# Reading a minibinder interface on a DUF4326 protein

The target is a DUF4326 domain-containing protein from a Poribacteria bacterium: MQTLRSDTDTLHTSDDGRYTIRVVKRQRTKPLPDGARYVGRPTALGSRFKLKDASDEARAATISTFAEDFADEGAWEPKRAERVAELLAELRETGELTLACWCAPKACHADVISEYLLTRA

The starting design is a 72-residue minibinder: QYEEEFEKFLSNGNGKELFEEFYEAYKEKYKGLSKELFARIFFEAYKENPDDDGDEIYDKAEEKLKEKAKSQ

In silico complex, binder last:
Amino acid sequence: MQTLRSDTDTLHTSDDGRYTIRVVKRQRTKPLPDGARYVGRPTALGSRFKLKDASDEARAATISTFAEDFADEGAWEPKRAERVAELLAELRETGELTLACWCAPKACHADVISEYLLTRA
Amino acid sequence: QYEEEFEKFLSNGNGKELFEEFYEAYKEKYKGLSKELFARIFFEAYKENPDDDGDEIYDKAEEKLKEKAKSQ
């Protein structure tokens, strides 16, 4: 997976270049961008692990904790498994996917989800 | 006034969409509480700090729901 962070978005691309996932920022005062799939709380793909502070270290630790939690597929609630399957199907069918979270373009749990999906596409 | 602001929050704008997502996610966990009470609690959390993002608003709203459920 290749990752490029811009001022506004994070772009993840599969190693073979066939699949792309864009992560965009959801804003509390604006509708979601058209075609964006929200993956924050309280959805089934939201991270329950909160940042301790605004530091890069806290962000990395929170994301790592989410990654460990997400890797345990046997522990997923049915709604999470269903949502992951839906997103994977969309990615496979169209070659692209847009995810929305609150943190983009900063690193966030949506990057972990993106890697999972691109690995399985 | 509070009631006017609350009605605006529910009738249009992105705040309503955030509330509907919150309600759908938590309604079964707190099914003894009315949708109107959910909406008022969420609105209180939404207003608390204009700099909060959606995750922060949802955390605050659920904390308030838990307190209400305990008082039931």
């Amino acid at each position: 997976m290749q990752t490029l962070r811009s001022d506004t978005d994070t772009l993840h691309t599969s190693d073979d270049g066939r699949y792309t996932i864009r992560v965009v920022k959801r804003q509390r005062t604006k509708p979601l961008p058209d075609g964006a799939r929200y993956v924050g709380r309280p959805t089934a793909l939201g991270s329950r692990f909160k940042l301790k502070d605004a530091s890069d270290e806290a962000r990395a630790a929170t994301i790592s904790t989410f990654a460990e939690d997400f890797a345990d597929e046997g522990a997923w609630e049915p709604k999470r498994a269903e949502r992951v399957a839906e997103l994977l199907a969309e990615l496979r069918e169209t070659g692209e996917l847009t995810l929305a979270c609150w943190c983009a373009p900063k690193a966030c749990h949506a990057d972990v989800i993106s890697e999972y999906l691109l690995t399985r596409a | 006034q509070y009631e006017e602001e609350f009605e605006k929050f529910l009738s249009n704008g992105n705040g309503k969409e955030l509330f509907e997502e919150f309600y759908e996610a938590y309604k079964e966990k707190y099914k003894g509480l009315s949708k109107e009470l959910f909406a008022r609690i969420f609105f209180e959390a939404y207003k608390e700090n204009p700099d909060d993002d959606g995750d922060e608003i949802y955390d605050k709203a659920e904390e308030k729901l838990k307190e209400k459920a305990k008082s039931q």

The site consists mostly of target loops. It offers positive charges (Arg26, Arg28, Lys30, Arg41, Lys50) among surfaces suited to packing (Pro31, Leu32, Tyr38, Pro42, Trp102). All structures and binding changes here are computed, and none is confirmed by measurement. We compare each variant with its parent, the best design so far.

## E21K

Is E21K an upgrade? No, it is a predicted downgrade. Glu21, on binder helix 2, forms a salt bridge with target Arg26, and with lysine there the binder cannot be placed reliably. Putting one positive charge opposite another plausibly turns attraction into repulsion.

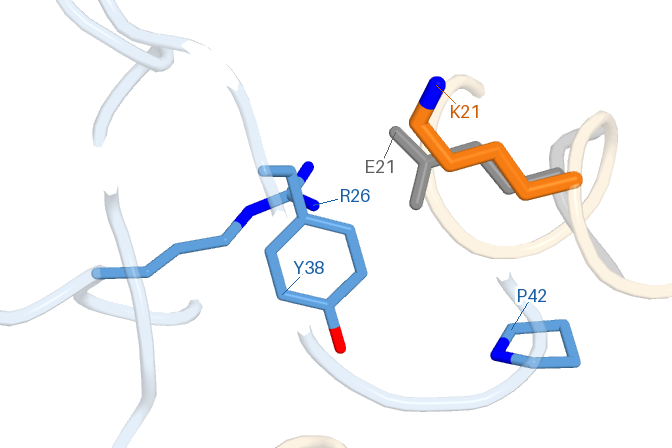
E21K near target Arg26, Tyr38 and Pro42, with the old side chain gray, the new one orange and target residues blue. Here and below, any dashes link polar atoms that lie close in one sampled model; some don't hold up in repeat predictions, and the text doesn't count them.

## D51G/D55Q/Y58F

Can we order D51G/D55Q/Y58F without worrying about losing binding? Yes, binding is predicted to improve, and this becomes the parent.

In the binder's loop, Asp51 only grazes target Arg28, whereas Gly51 hydrogen-bonds to it through the backbone. On helix 4, Gln55 gives up aspartate's salt bridge with target Arg41 for hydrogen bonds to that residue's backbone and to Tyr38, still packing against Arg41 and Trp102. Binder Tyr58 lies against target Arg41 and Pro42; Phe58, without the hydroxyl, meets the rings of Tyr38, Pro42 and Trp102. Binder Leu18 and Asp52 each lose a contact. The trade looks favorable overall, but we cannot credit any single substitution.

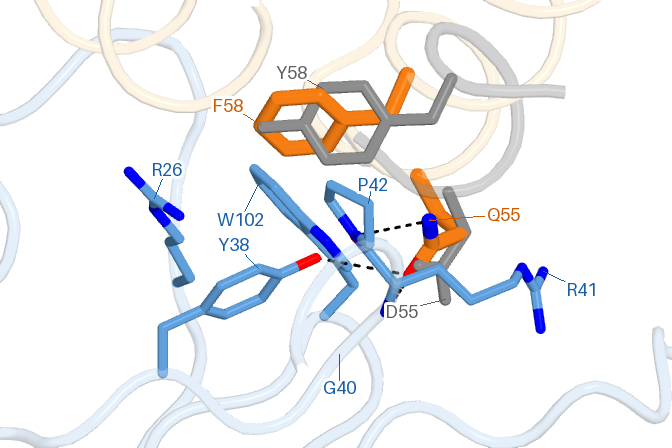
D55Q and Y58F with target Tyr38, Arg41, Pro42 and Trp102.

## G13E

Suppose someone swaps in G13E: would that help? Yes, it is a modelled upgrade, and we carry it forward. Gly13, on binder helix 2, has no lasting contact, while Glu13 rests against target Pro31. Binder Asn14 also reaches that proline, and binder Glu17 gains a salt bridge to target Arg26 and a hydrogen bond to the Leu32 backbone. Replacing flexible glycine may both steady the helix and add packing surface.

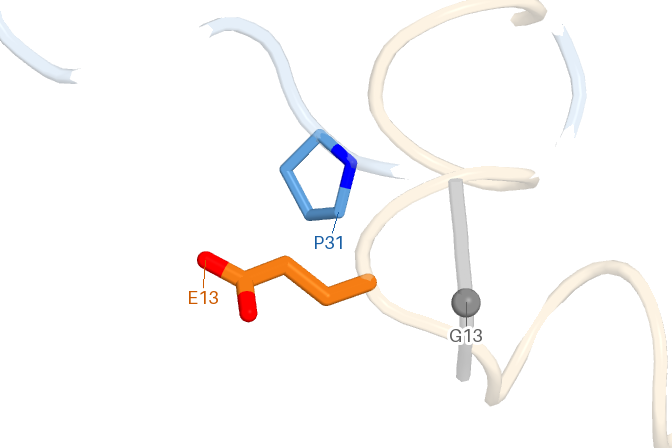
G13E beside target Pro31, with the old binder laid onto the new pose.

## E17W

Is the E17W variant a stronger binder than the parent? No, it is predicted to be far weaker. On helix 2, glutamate bonds to target Arg26 and Leu32, but tryptophan merely brushes them. Binder Glu13 and Asn14 also lose target Pro31, and contacts gained by binder Gly51 and Asp59 do not compensate. The bulky ring probably fits poorly here.

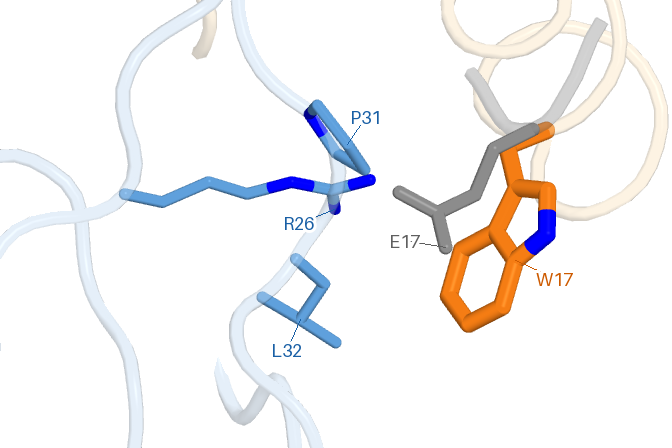
E17W with target Arg26, Pro31 and Leu32.

## F42L

Does F42L enhance affinity, reduce it or leave it alone? It enhances predicted affinity and joins the parent. Neither phenylalanine nor leucine at this helix 3 position keeps contact with the target, so the contacts do not explain the gain.

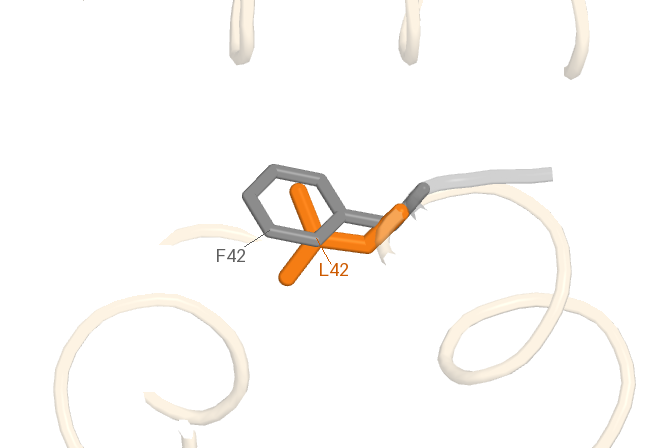
F42L, with no target residue close enough to draw.

## E4K

Is E4K an upgrade? No, it is computed to be more of a sidegrade, so the parent stays. Neither residue engages the target from helix 1, which may be why even a charge reversal is tolerated.

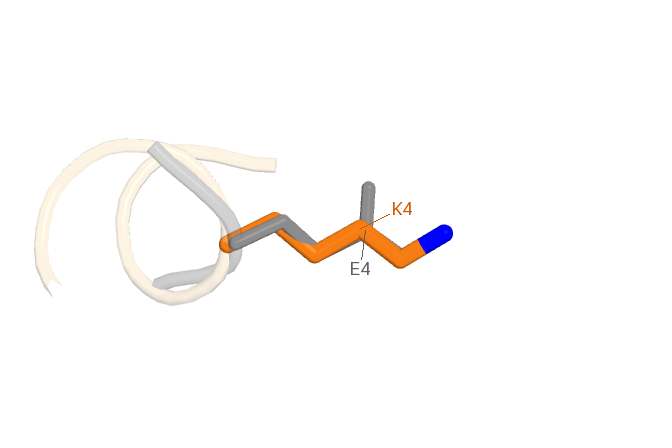
E4K, with no target residue within drawing range.

## Y46E/G54H/Q55Y

Could we order Y46E/G54H/Q55Y and count on keeping binding? No, predicted binding drops sharply. In the parent, Tyr46 on helix 3 holds target Arg28 by packing and a backbone hydrogen bond. On helix 4, Gly54 skims target Trp102, and Gln55 engages target Tyr38, Arg41 and Trp102. The variant has no trustworthy pose. Losing one ring and crowding in two others could both hurt, but we cannot separate their effects.

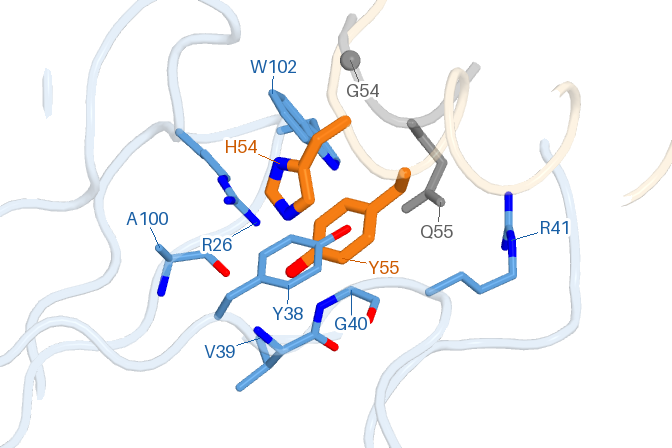
Q55Y and G54H laid onto the parent's pose, near target Tyr38, Arg41 and Trp102.

## E28D

If someone swaps in E28D, does binding benefit? No, the prediction is a wash. Neither acid at this helix 2 position makes a steady target contact. Binder Asp59 loses its salt bridge to target Lys50, apparently at little cost.

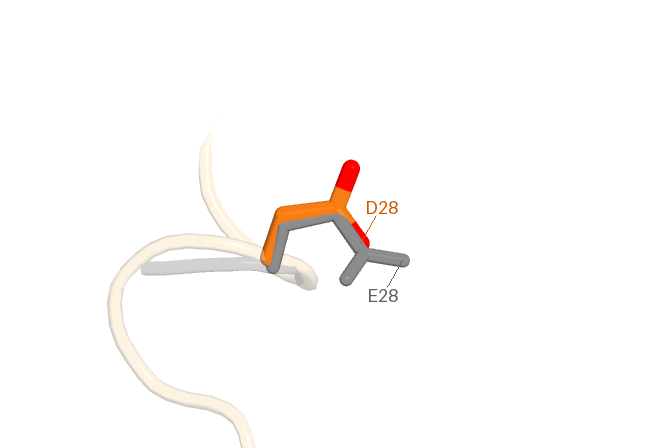
E28D, with no target residue near enough to show.

## E21W

Does E21W bind more strongly than the parent? No, it is modelled as much weaker. Binder Glu21 pairs with target Arg26 and leans on Tyr38. Tryptophan packs against both, plus target Leu32, and binder Asn14 gains a hydrogen bond to Arg26, yet the salt bridge is gone. Since lysine also fares worse, the negative charge appears to matter more than added contact.

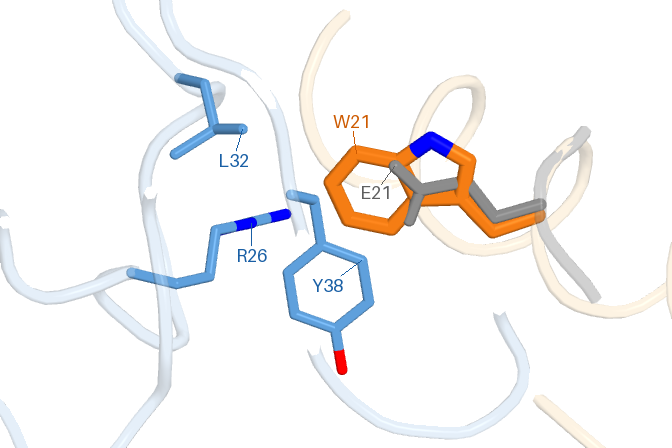
E21W with target Arg26, Leu32 and Tyr38.

## Y26S

How would you classify the effect of Y26S? It is predicted to reduce affinity. Tyr26, on binder helix 2, covers target Pro42, which little serine hardly reaches. Aromatic rings pack well against proline, and new contacts from binder Phe22 and Ala25 seem an inadequate replacement.

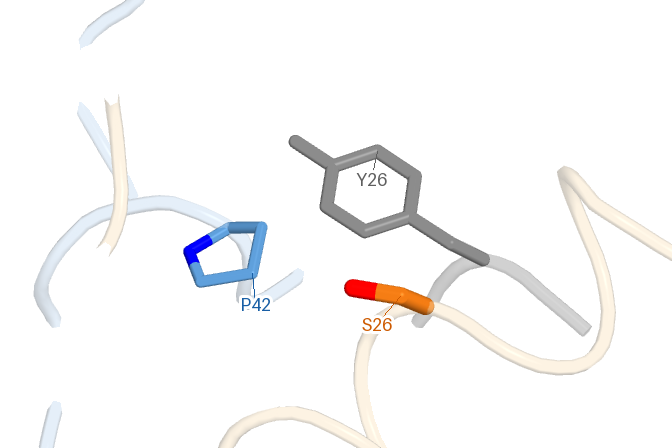
Y26S beside target Pro42.

## E13A

Is E13A a step up? No, it is a predicted sidegrade, and the binder keeps Glu13. Alanine packs against target Pro31 just as glutamate does. This suggests that the earlier gain comes from replacing glycine rather than from adding charge.

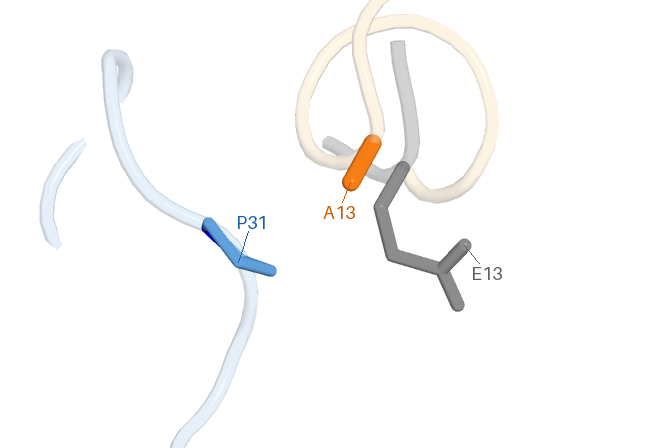
E13A beside target Pro31.

## I57Q

Can we order I57Q without risking binding? No, binding is expected to fall steeply. Ile57, on binder helix 4, presses against target Arg28, while glutamine scarcely meets it. A backbone hydrogen bond gained by binder Gly51 does not rescue the variant. Arginine has a hydrocarbon stem as well as a charged tip, so a nonpolar neighbor may suit it better.

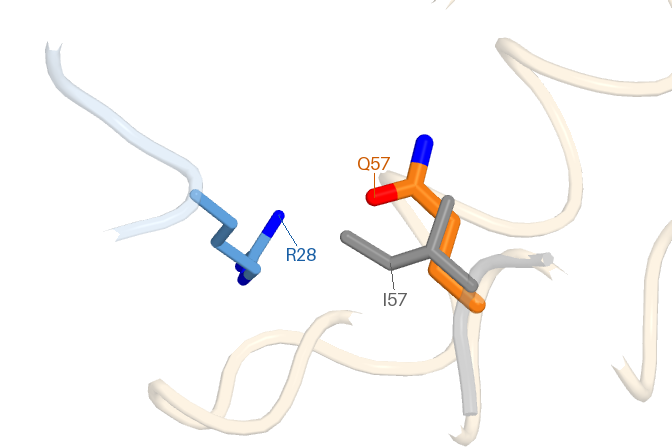
I57Q beside target Arg28.

## Y46R

Suppose we put in Y46R: is that an upgrade? No, it is a large predicted downgrade. The binder's tyrosine packing and backbone hydrogen bond to target Arg28 give way to two positive charges close together. Binder Glu13 and Glu17 also lose contacts with target Pro31 and Leu32. Repulsion probably contributes, but the earlier variant containing Y46E also suffers, so the ring itself may matter.

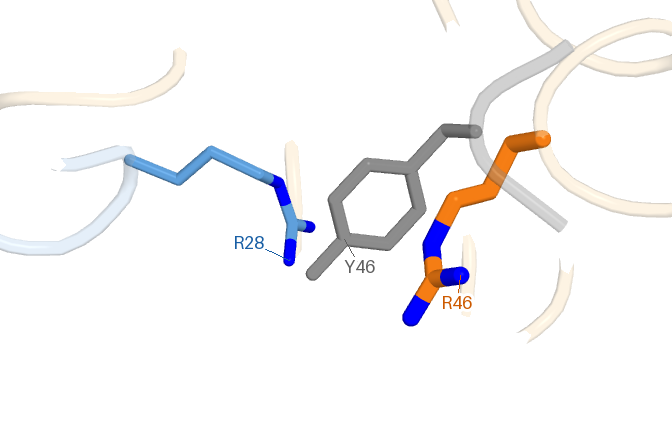
Y46R beside target Arg28, with the old binder laid onto the new pose.

## E17M

Is E17M a stronger binder than the parent? No, the two are computed to be about equivalent. In this parent, Glu17 lies against target Pro31 and hydrogen-bonds to the Leu32 backbone. Methionine loses that bond but packs against both residues, so neither the charge nor the bond seems essential.

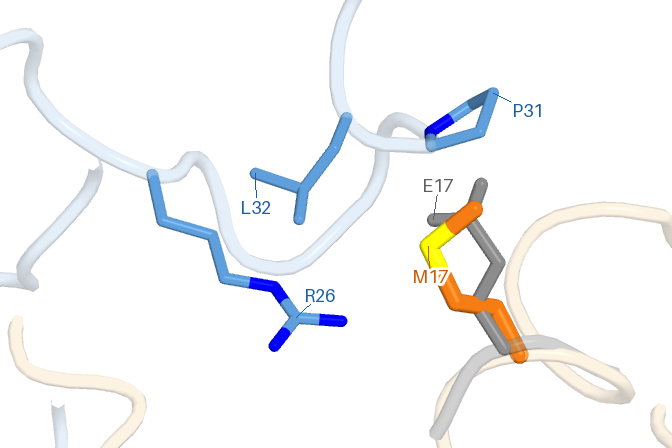
E17M with target Arg26, Pro31 and Leu32.

## E17Q/K29E/D53N

Where does E17Q/K29E/D53N belong: enhancing, reducing or neutral? Its predicted effect on affinity is neutral, and the parent stands. Binder Gln17 preserves glutamate's contacts without the charge. Position 29 on helix 2 remains unengaged, and loop position 53 still only grazes target Trp102. Binder Phe58 adds packing against target Arg41, with no evident net benefit.

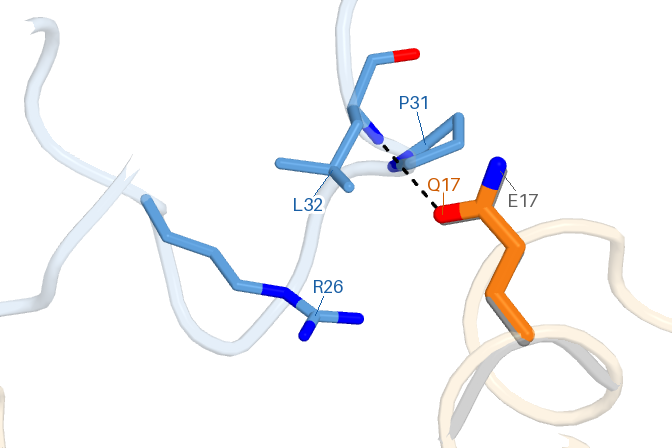
E17Q with target Arg26, Pro31 and Leu32.

## E17L

Is E17L an upgrade? No, it is a severe modelled downgrade. Leucine loses glutamate's hold on target Pro31 and Leu32, and the binder shifts. Its Lys8 and Phe9 find new contacts, while its Asn14 lets go of target Arg28, Thr29 and Lys30. Methionine is tolerated, so hydrophobicity alone is an unlikely culprit. Shape fits the evidence better: glutamate, glutamine and methionine have slender, flexible reach, whereas leucine branches early and tryptophan is bulky.

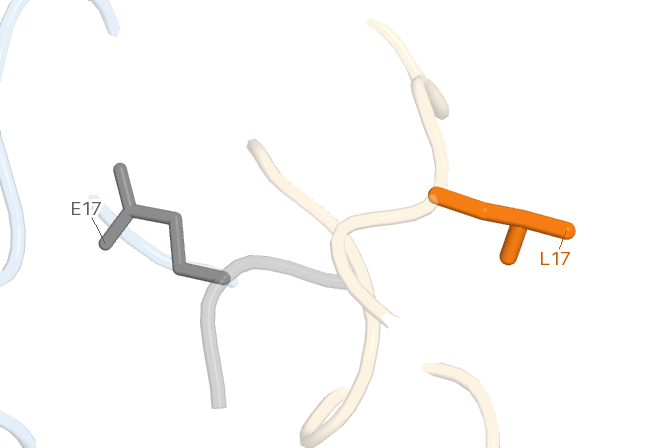
E17L, with the old binder laid onto the new pose and no target residue close enough to draw.

## L18Y/P50E/D59Y

Can we order L18Y/P50E/D59Y with no fear for binding? No, a large loss is predicted. Binder Leu18 on helix 2 and Pro50 in the loop make only glancing contacts. Their replacements do more: Tyr18 packs against target Arg26 and Trp102 and bonds to the Arg28 backbone, while Glu50 lies against target Arg28.

On helix 4, however, Tyr59 trades aspartate's salt bridges with target Arg41 and Lys50 for packing, and binder Gln55 and Phe58 each lose a contact. Those losses may outweigh the gains, though no variant isolates the cause.

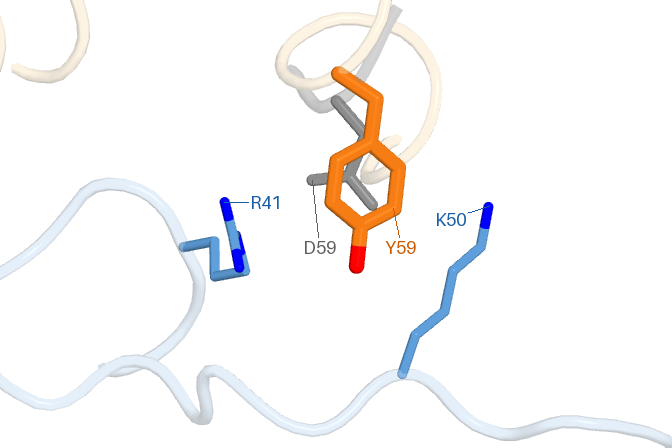
D59Y with target Arg41 and Lys50.

## G13E/F42L/D51G/D55Q/Y58F

The best design overall carries these five substitutions: QYEEEFEKFLSNENGKELFEEFYEAYKEKYKGLSKELFARILFEAYKENPGDDGQEIFDKAEEKLKEKAKSQ

Its predicted binding is far better than the starting design's, and its interface is modelled with confidence.

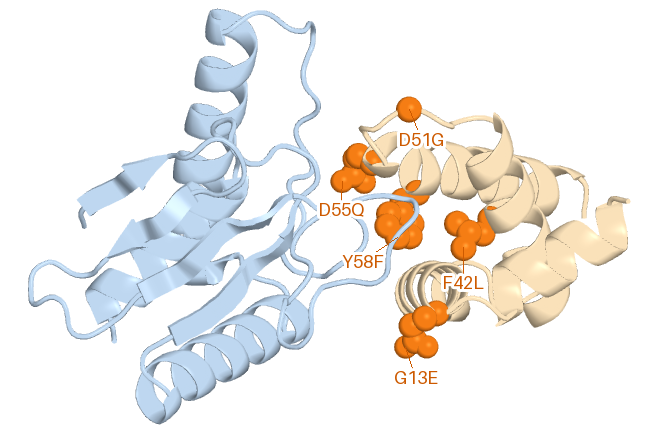
The final complex, with the target pale blue, the binder pale orange and side chains that differ from the start as orange spheres.

So what does this target want? Along binder helix 2, the predictions favor glutamate or alanine over glycine at 13, against target Pro31, with binder Asn14 holding the same target loop. They favor a slender, flexible side chain at 17, an acid at 21 for target Arg26, and an aromatic ring at 26 for target Pro42.

Around target Arg28, they favor packing from binder Tyr46 and nonpolar Ile57, with backbone hydrogen bonds from binder Tyr46 and Asn49. On helix 4, they favor hydrogen-bonding Gln55, aromatic Phe58 and acidic Asp59, although these are tested only in combinations. Binder Leu42 is preferred for reasons the contacts leave open.

The modelled results argue against positive charges facing target Arg26 or Arg28, leucine or tryptophan at binder position 17, and trading the packing residues at 26 and 57 for polar ones. They also caution against giving up a well-placed salt bridge, such as binder Glu21's, simply to touch more of the target.